Interviewer: A lone tyrosine sits among the helices and loops of this site on the target, a UPF0175 family protein.

The target sequence is: METVVSCRLDKQVLEFLEKYSDELHTNRGKLLRELVNEGRKMIAIEMYKHGKASIGKAAAIAGMSLSEMMDLLANFGVKSNLDVEDFRESLMNTDKLID

The starting minibinder, 94 residues long, is: MSKNEKYVEIAKEVLEEVFGEDASKMSKKEVYDKILEIAKKYGVEIDPNLPGNPISLLFLMLQVALVDNPEGFKKLYKENKDKFEKLFEFVKKQ

Here is the predicted structure of the unmutated complex.
Amino acid sequence: METVVSCRLDKQVLEFLEKYSDELHTNRGKLLRELVNEGRKMIAIEMYKHGKASIGKAAAIAGMSLSEMMDLLANFGVKSNLDVEDFRESLMNTDKLID
Amino acid sequence: MSKNEKYVEIAKEVLEEVFGEDASKMSKKEVYDKILEIAKKYGVEIDPNLPGNPISLLFLMLQVALVDNPEGFKKLYKENKDKFEKLFEFVKKQ
Repeated sequence: METVVSCRLDKQVLEFLEKYSDELHTNRGKLLRELVNEGRKMIAIEMYKHGKASIGKAAAIAGMSLSEMMDLLANFGVKSNLDVEDFRESLMNTDKLID
Repeated sequence: MSKNEKYVEIAKEVLEEVFGEDASKMSKKEVYDKILEIAKKYGVEIDPNLPGNPISLLFLMLQVALVDNPEGFKKLYKENKDKFEKLFEFVKKQ
């Protein structure tokens, strides 16, 4: 379900949205939504890199499938945030990790 | 082809081809190249010019397999414990 959010944008941000929405043959609202979605990907990557998110949580943050998130992390050269012992524990304690 | 079976099948093939009985005969480079080859067979490609490495890719794919198909991955682990131990020892050397 969509909702409306209002926020104040400074002049430079508005000028950016106007200029590049024209250049990209789109409108300011659509461009803003695309920029927010790209920002979600960057947040997901940072949280995954620092061990604050599993790959499943990172995918949810970015609004993408697990396969798409894996591709994103791999193509940005992001290393696995789990080591061998973490992964071994996950396999042995599956009931504890179902959430 | 199902997403759930794609990553489990990649993992299975890597275990068989790379971490089977002949694994000690492969150099580090040969292991990397084989992992990339197997992944590409299933449509998973990494730009070779990016700073990623195949071991990181393998662990990312294992994480996806575990989250997406936990029972299939758990079965694969139980059936291939020896090969998984070889994989884990190889990774520890990295």

What kind of evidence is there?

Designer: Every structure and outcome here is computed, and none is measured. Each mutant is compared with the working design, the best one so far.

Interviewer: Does the binder gain or lose affinity with P51S?

Designer: It is predicted to lose affinity. Serine is more flexible than this loop proline, but neither version has a reliable placement on the target, so contacts cannot explain the loss.

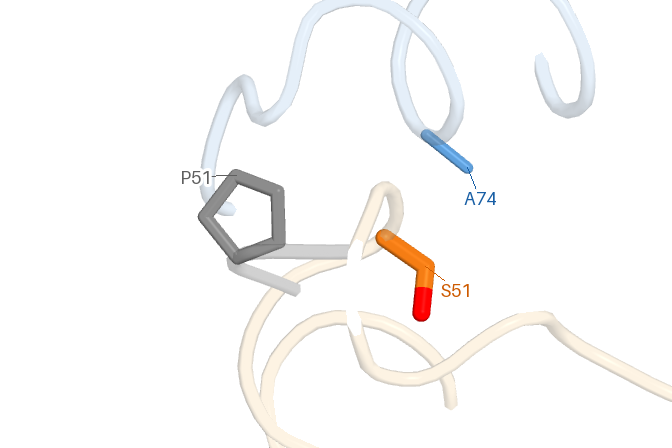
P51S near target A74, with the old binder laid onto the new pose, the old side chain gray, the new one orange and target residues blue. The close-ups each come from a single predicted structure, whose polar contacts are dashed; the text goes by what most predictions agree on, which may be fewer bonds.

Interviewer: Tell me whether D47S improves affinity.

Designer: No, predicted affinity drops. The substitution removes a negative charge from a binder loop. With both poses uncertain, the cause is unclear.

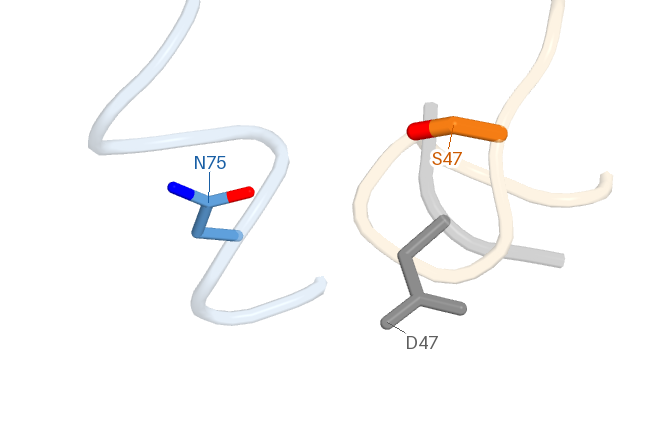
D47S beside target N75.

Interviewer: What would you expect from Q63K?

Designer: Expect weaker binding, likely. A neutral amide in the binder's third helix gives way to a positive charge, and neither model yields trustworthy contacts.

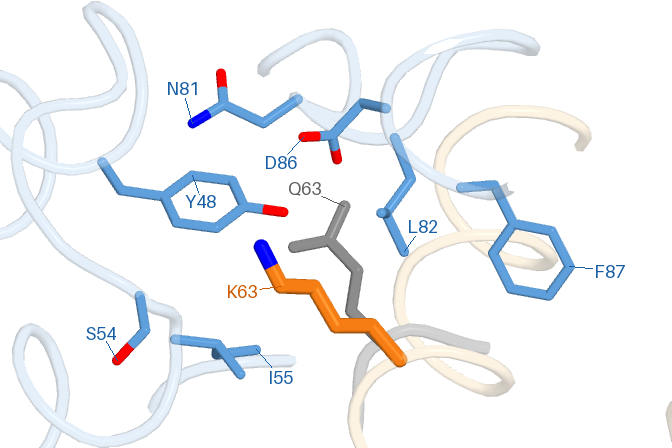
Q63K with target Y48, I55, N81 and L82.

Interviewer: Tighter or looser binding after Q63A?

Designer: Looser, by prediction. Alanine suits a helix but gives up glutamine's hydrogen-bonding group. The pose stays unresolved.

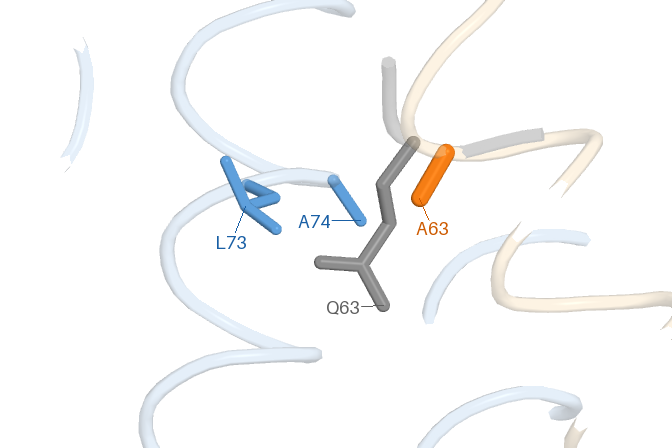
Q63A near target L73 and A74, with the old binder laid onto the new pose.

Interviewer: Does V64S gain or lose affinity?

Designer: It loses predicted affinity. Serine makes this spot on the third helix smaller and more polar, though there is no dependable pose to show why that matters.

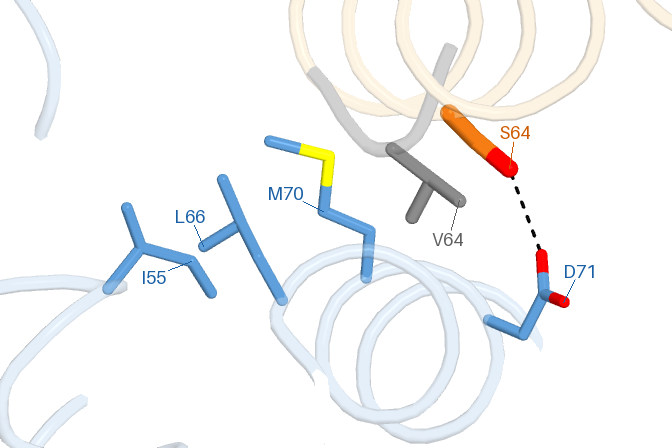
V64S with target I55, L66, M70 and D71.

Interviewer: Does L60R improve affinity?

Designer: No, modelled affinity drops. A long, charged side chain replaces a hydrophobic one on the same helix. The placement remains uncertain, and the starting sequence is still the working design.

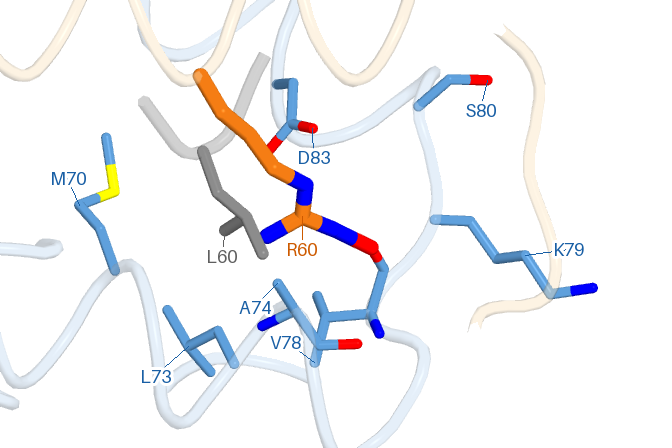
L60R with target M70, L73, A74 and S80.

Interviewer: What should happen with F59L?

Designer: Expect stronger binding, probably. The binder now takes a credible pose, with L59 on its third helix resting against S80 in a target loop. Leucine may fit where the larger, rigid ring does not. F59L enters the working design.

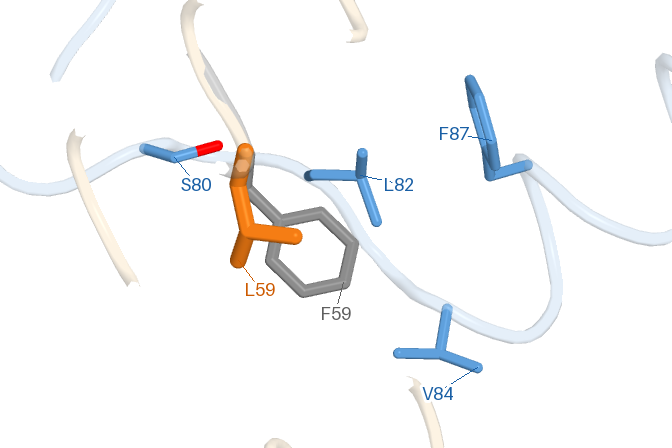
F59L with target S80, L82, V84 and F87.

Interviewer: On that background, tighter or looser after Q63A?

Designer: Much looser, in the prediction. Binder Q63 hydrogen-bonds to target Y48, S80 and N81 and lies against L82. Alanine's side chain cannot make those bonds, and the mutant has no reliable pose.

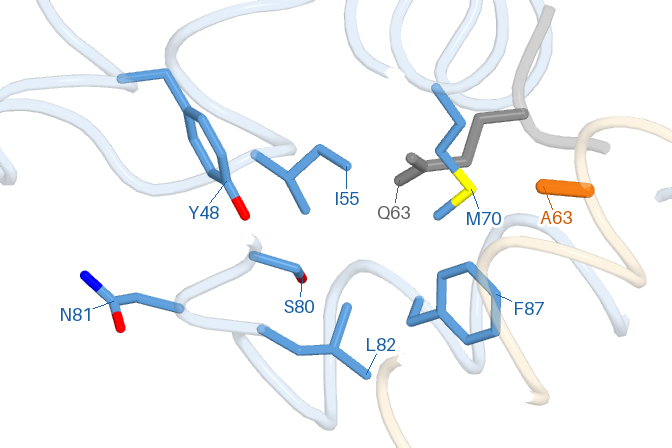
Q63A with target Y48, S80, N81 and L82.

Interviewer: Does Q63L gain or lose affinity?

Designer: It loses a great deal of predicted affinity, and the pose again becomes uncertain. Leucine offers similar bulk without the amide. Taken with alanine and lysine, that suggests this spot needs glutamine's ability to both donate and accept hydrogen bonds.

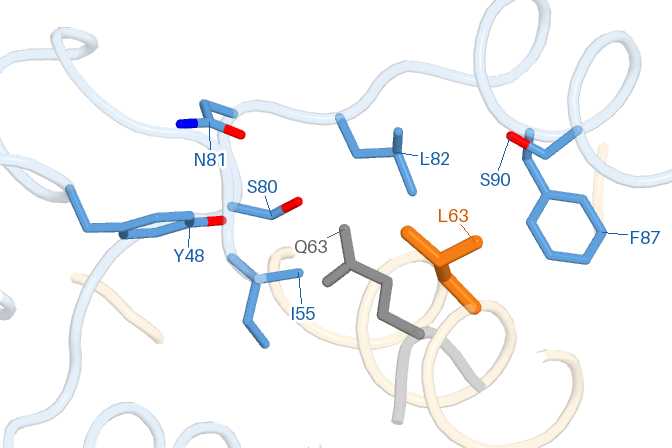
Q63L with target Y48, I55, S80 and N81.

Interviewer: Tell me whether K78D improves affinity.

Designer: No, computed affinity is steady. K78, on the binder's fourth helix, forms a salt bridge with target D95, whereas aspartate finds no lasting partner. Binder K92 also loses both its bridge to target E85 and its proximity to the like-charged R88. These charge pairs may add little overall, and K78 stays.

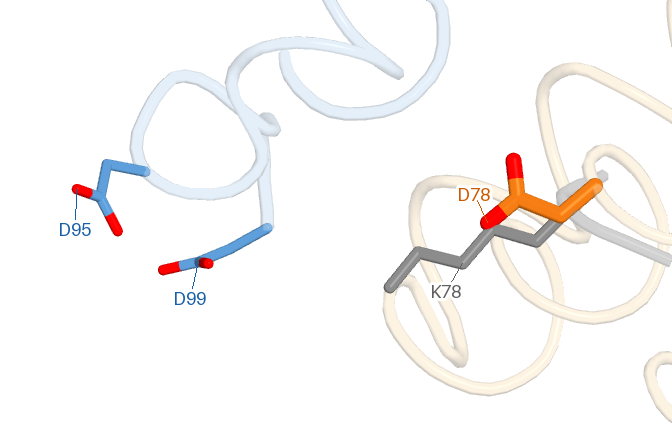
K78D near target D95 and D99.

Interviewer: What would you expect from V67W?

Designer: Expect weaker binding. Valine on the third helix touches target L66, and tryptophan reaches S54 and G56 as well. Binder L60 gains contact with target L73 and A74, but binder K3 loses its salt bridge to target D71, and binder S56 and K78 stop packing against target K79 and D95, respectively. The bulky ring may shift the binder at a net cost.

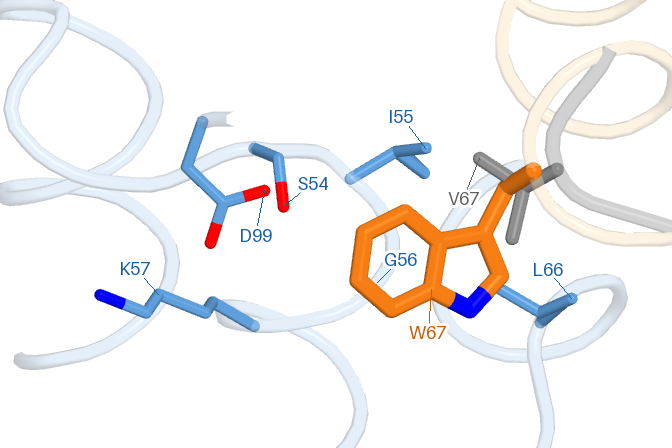
V67W with target S54, G56 and L66.

Interviewer: Tighter or looser after S56N?

Designer: Tighter, as modelled. Serine on the third helix lies against target K79 and hydrogen-bonds to the backbone of S80. Asparagine keeps both and adds a bond to the backbone of target V78, probably because its amide reaches further along the loop.

Elsewhere, binder L60 meets target L73 and A74, and the backbone of binder D47 bonds to target N75. Binder P51, K78 and K92 lose links to target G77, D95 and E85, respectively. S56N is carried forward.

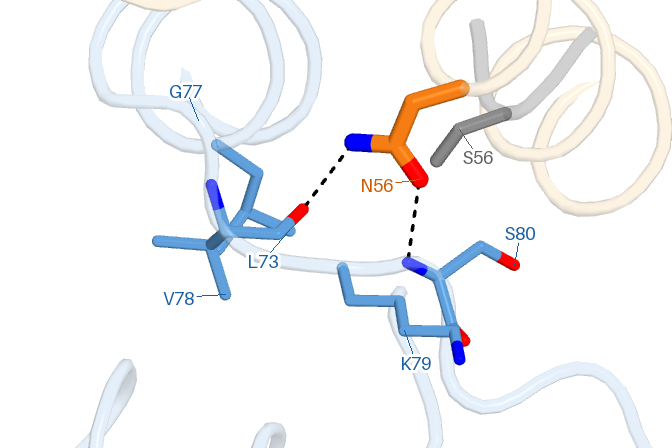
S56N beside target V78, K79 and S80.

Interviewer: Does K74Q gain or lose affinity?

Designer: It is predicted to lose affinity. Lysine on the fourth helix only grazes target L91 and T94, while glutamine settles against T94. That hardly explains a loss, though the bond from binder D47 to target N75 also disappears and may contribute.

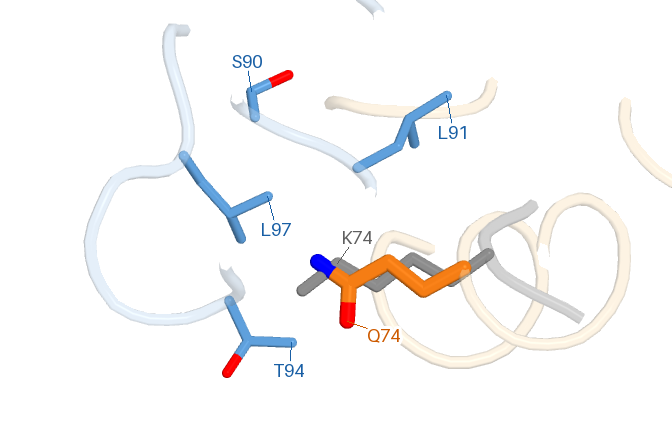
K74Q near target L91 and T94.

Interviewer: Does N56I improve affinity?

Designer: No, predicted affinity drops sharply, and the pose is no longer dependable. Isoleucine's side chain cannot hydrogen-bond to the backbone of target V78 or S80. Asparagine ahead of serine, with isoleucine far behind asparagine, suggests that these bonds are what the position supplies.

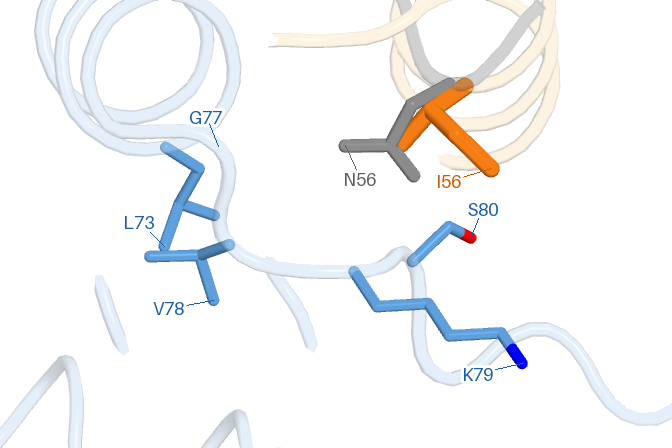
N56I laid onto the earlier design's pose, beside target V78, K79 and S80.

Interviewer: What would you expect from E85R in the binder?

Designer: Expect roughly unchanged binding. This fourth-helix glutamate pairs with target R88, while arginine makes no persistent contact. Binder V44 meanwhile picks up target M70. Either that compensates or the salt bridge is worth little. The working design keeps glutamate.

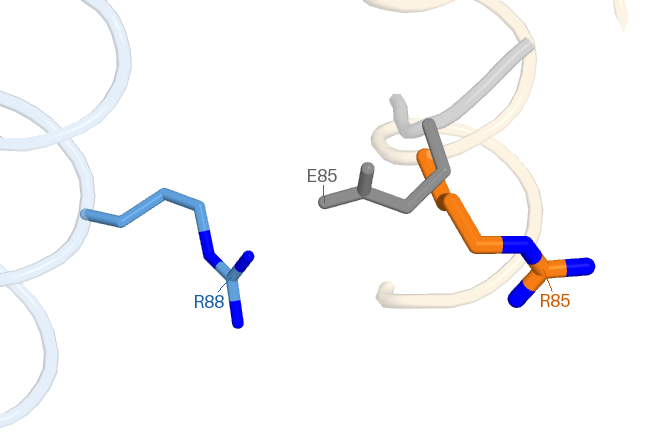
Binder E85R near target R88.

Interviewer: Tighter or looser after L50E?

Designer: Far looser, by prediction. This loop leucine leans on target N75, and with glutamate the binder has no convincing placement. A charge may be costly to shield from water there, or may disturb the binder's own loop.

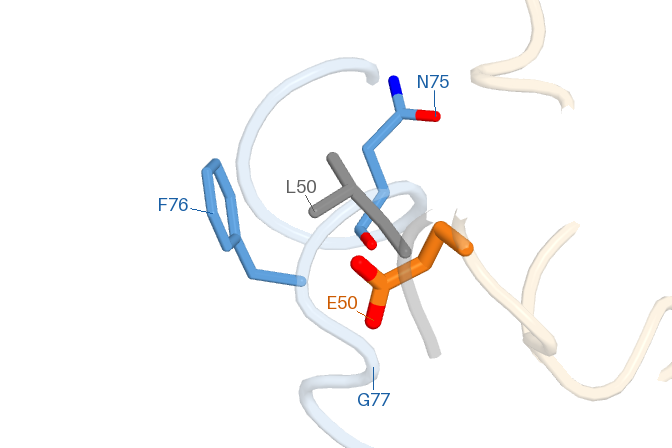
L50E laid onto the earlier design's pose, near target N75, F76 and G77.

Interviewer: Does F73M gain or lose affinity?

Designer: It gains predicted affinity. Both side chains reach from the fourth helix to target F87 and L91. The new contacts arise on the third helix, where binder L59 meets target L82, binder L62 meets target F87, and binder Q63 meets target I55. Flexible methionine plausibly lets that helix sit closer. F73M is kept.

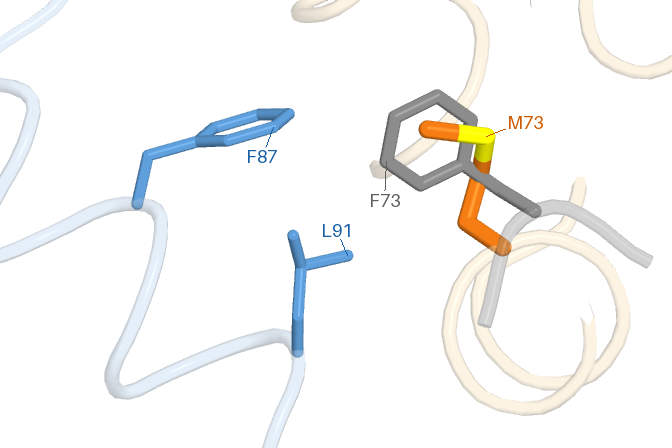
F73M against target F87 and L91.

Interviewer: Which design comes out best overall?

Designer: The one carrying S56N/F59L/F73M. It is predicted to bind far better than the start, with a confidently modelled interface.

Its sequence is: MSKNEKYVEIAKEVLEEVFGEDASKMSKKEVYDKILEIAKKYGVEIDPNLPGNPINLLLLMLQVALVDNPEGMKKLYKENKDKFEKLFEFVKKQ

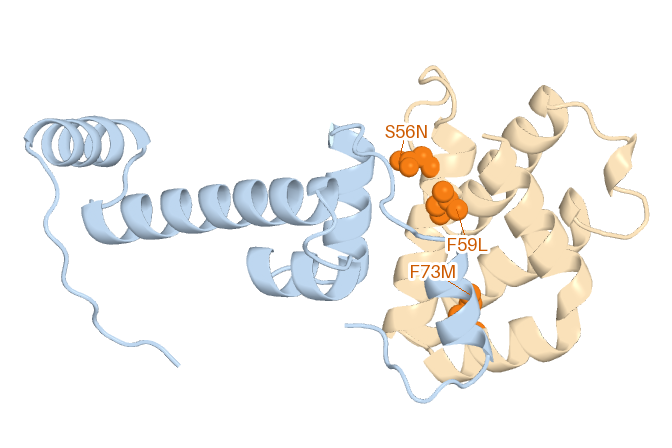
The whole final complex, with the target pale blue, the binder pale orange and the S56N/F59L/F73M side chains as orange spheres.

Interviewer: What does this target want from a binder?

Designer: The predictions favor amides at binder positions 56 and 63: asparagine for the backbone of target V78 and S80, and glutamine for target Y48, S80 and N81.

Around them, they favor hydrophobic side chains of moderate size. Leucine at binder 59 and methionine at 73 both fare better than phenylalanine. Binder L60 covers target Y48, L73 and A74, and binder V64 covers target I55, L66 and M70. Binder L62, M73, Y77 and F88 gather around the target helix bearing F87 and L91, although of these only position 73 is probed by a substitution.

The predictions disfavor losing either amide, putting glutamate at binder 50, arginine at 60 or serine at 64, and enlarging V67 to tryptophan. They also favor keeping binder D47, P51 and K74, for less clear reasons. Reversing the charge at binder 78 or 85 changes little, so the modelled interface seems to depend more on hydrogen bonds and close hydrophobic fit than on those salt bridges.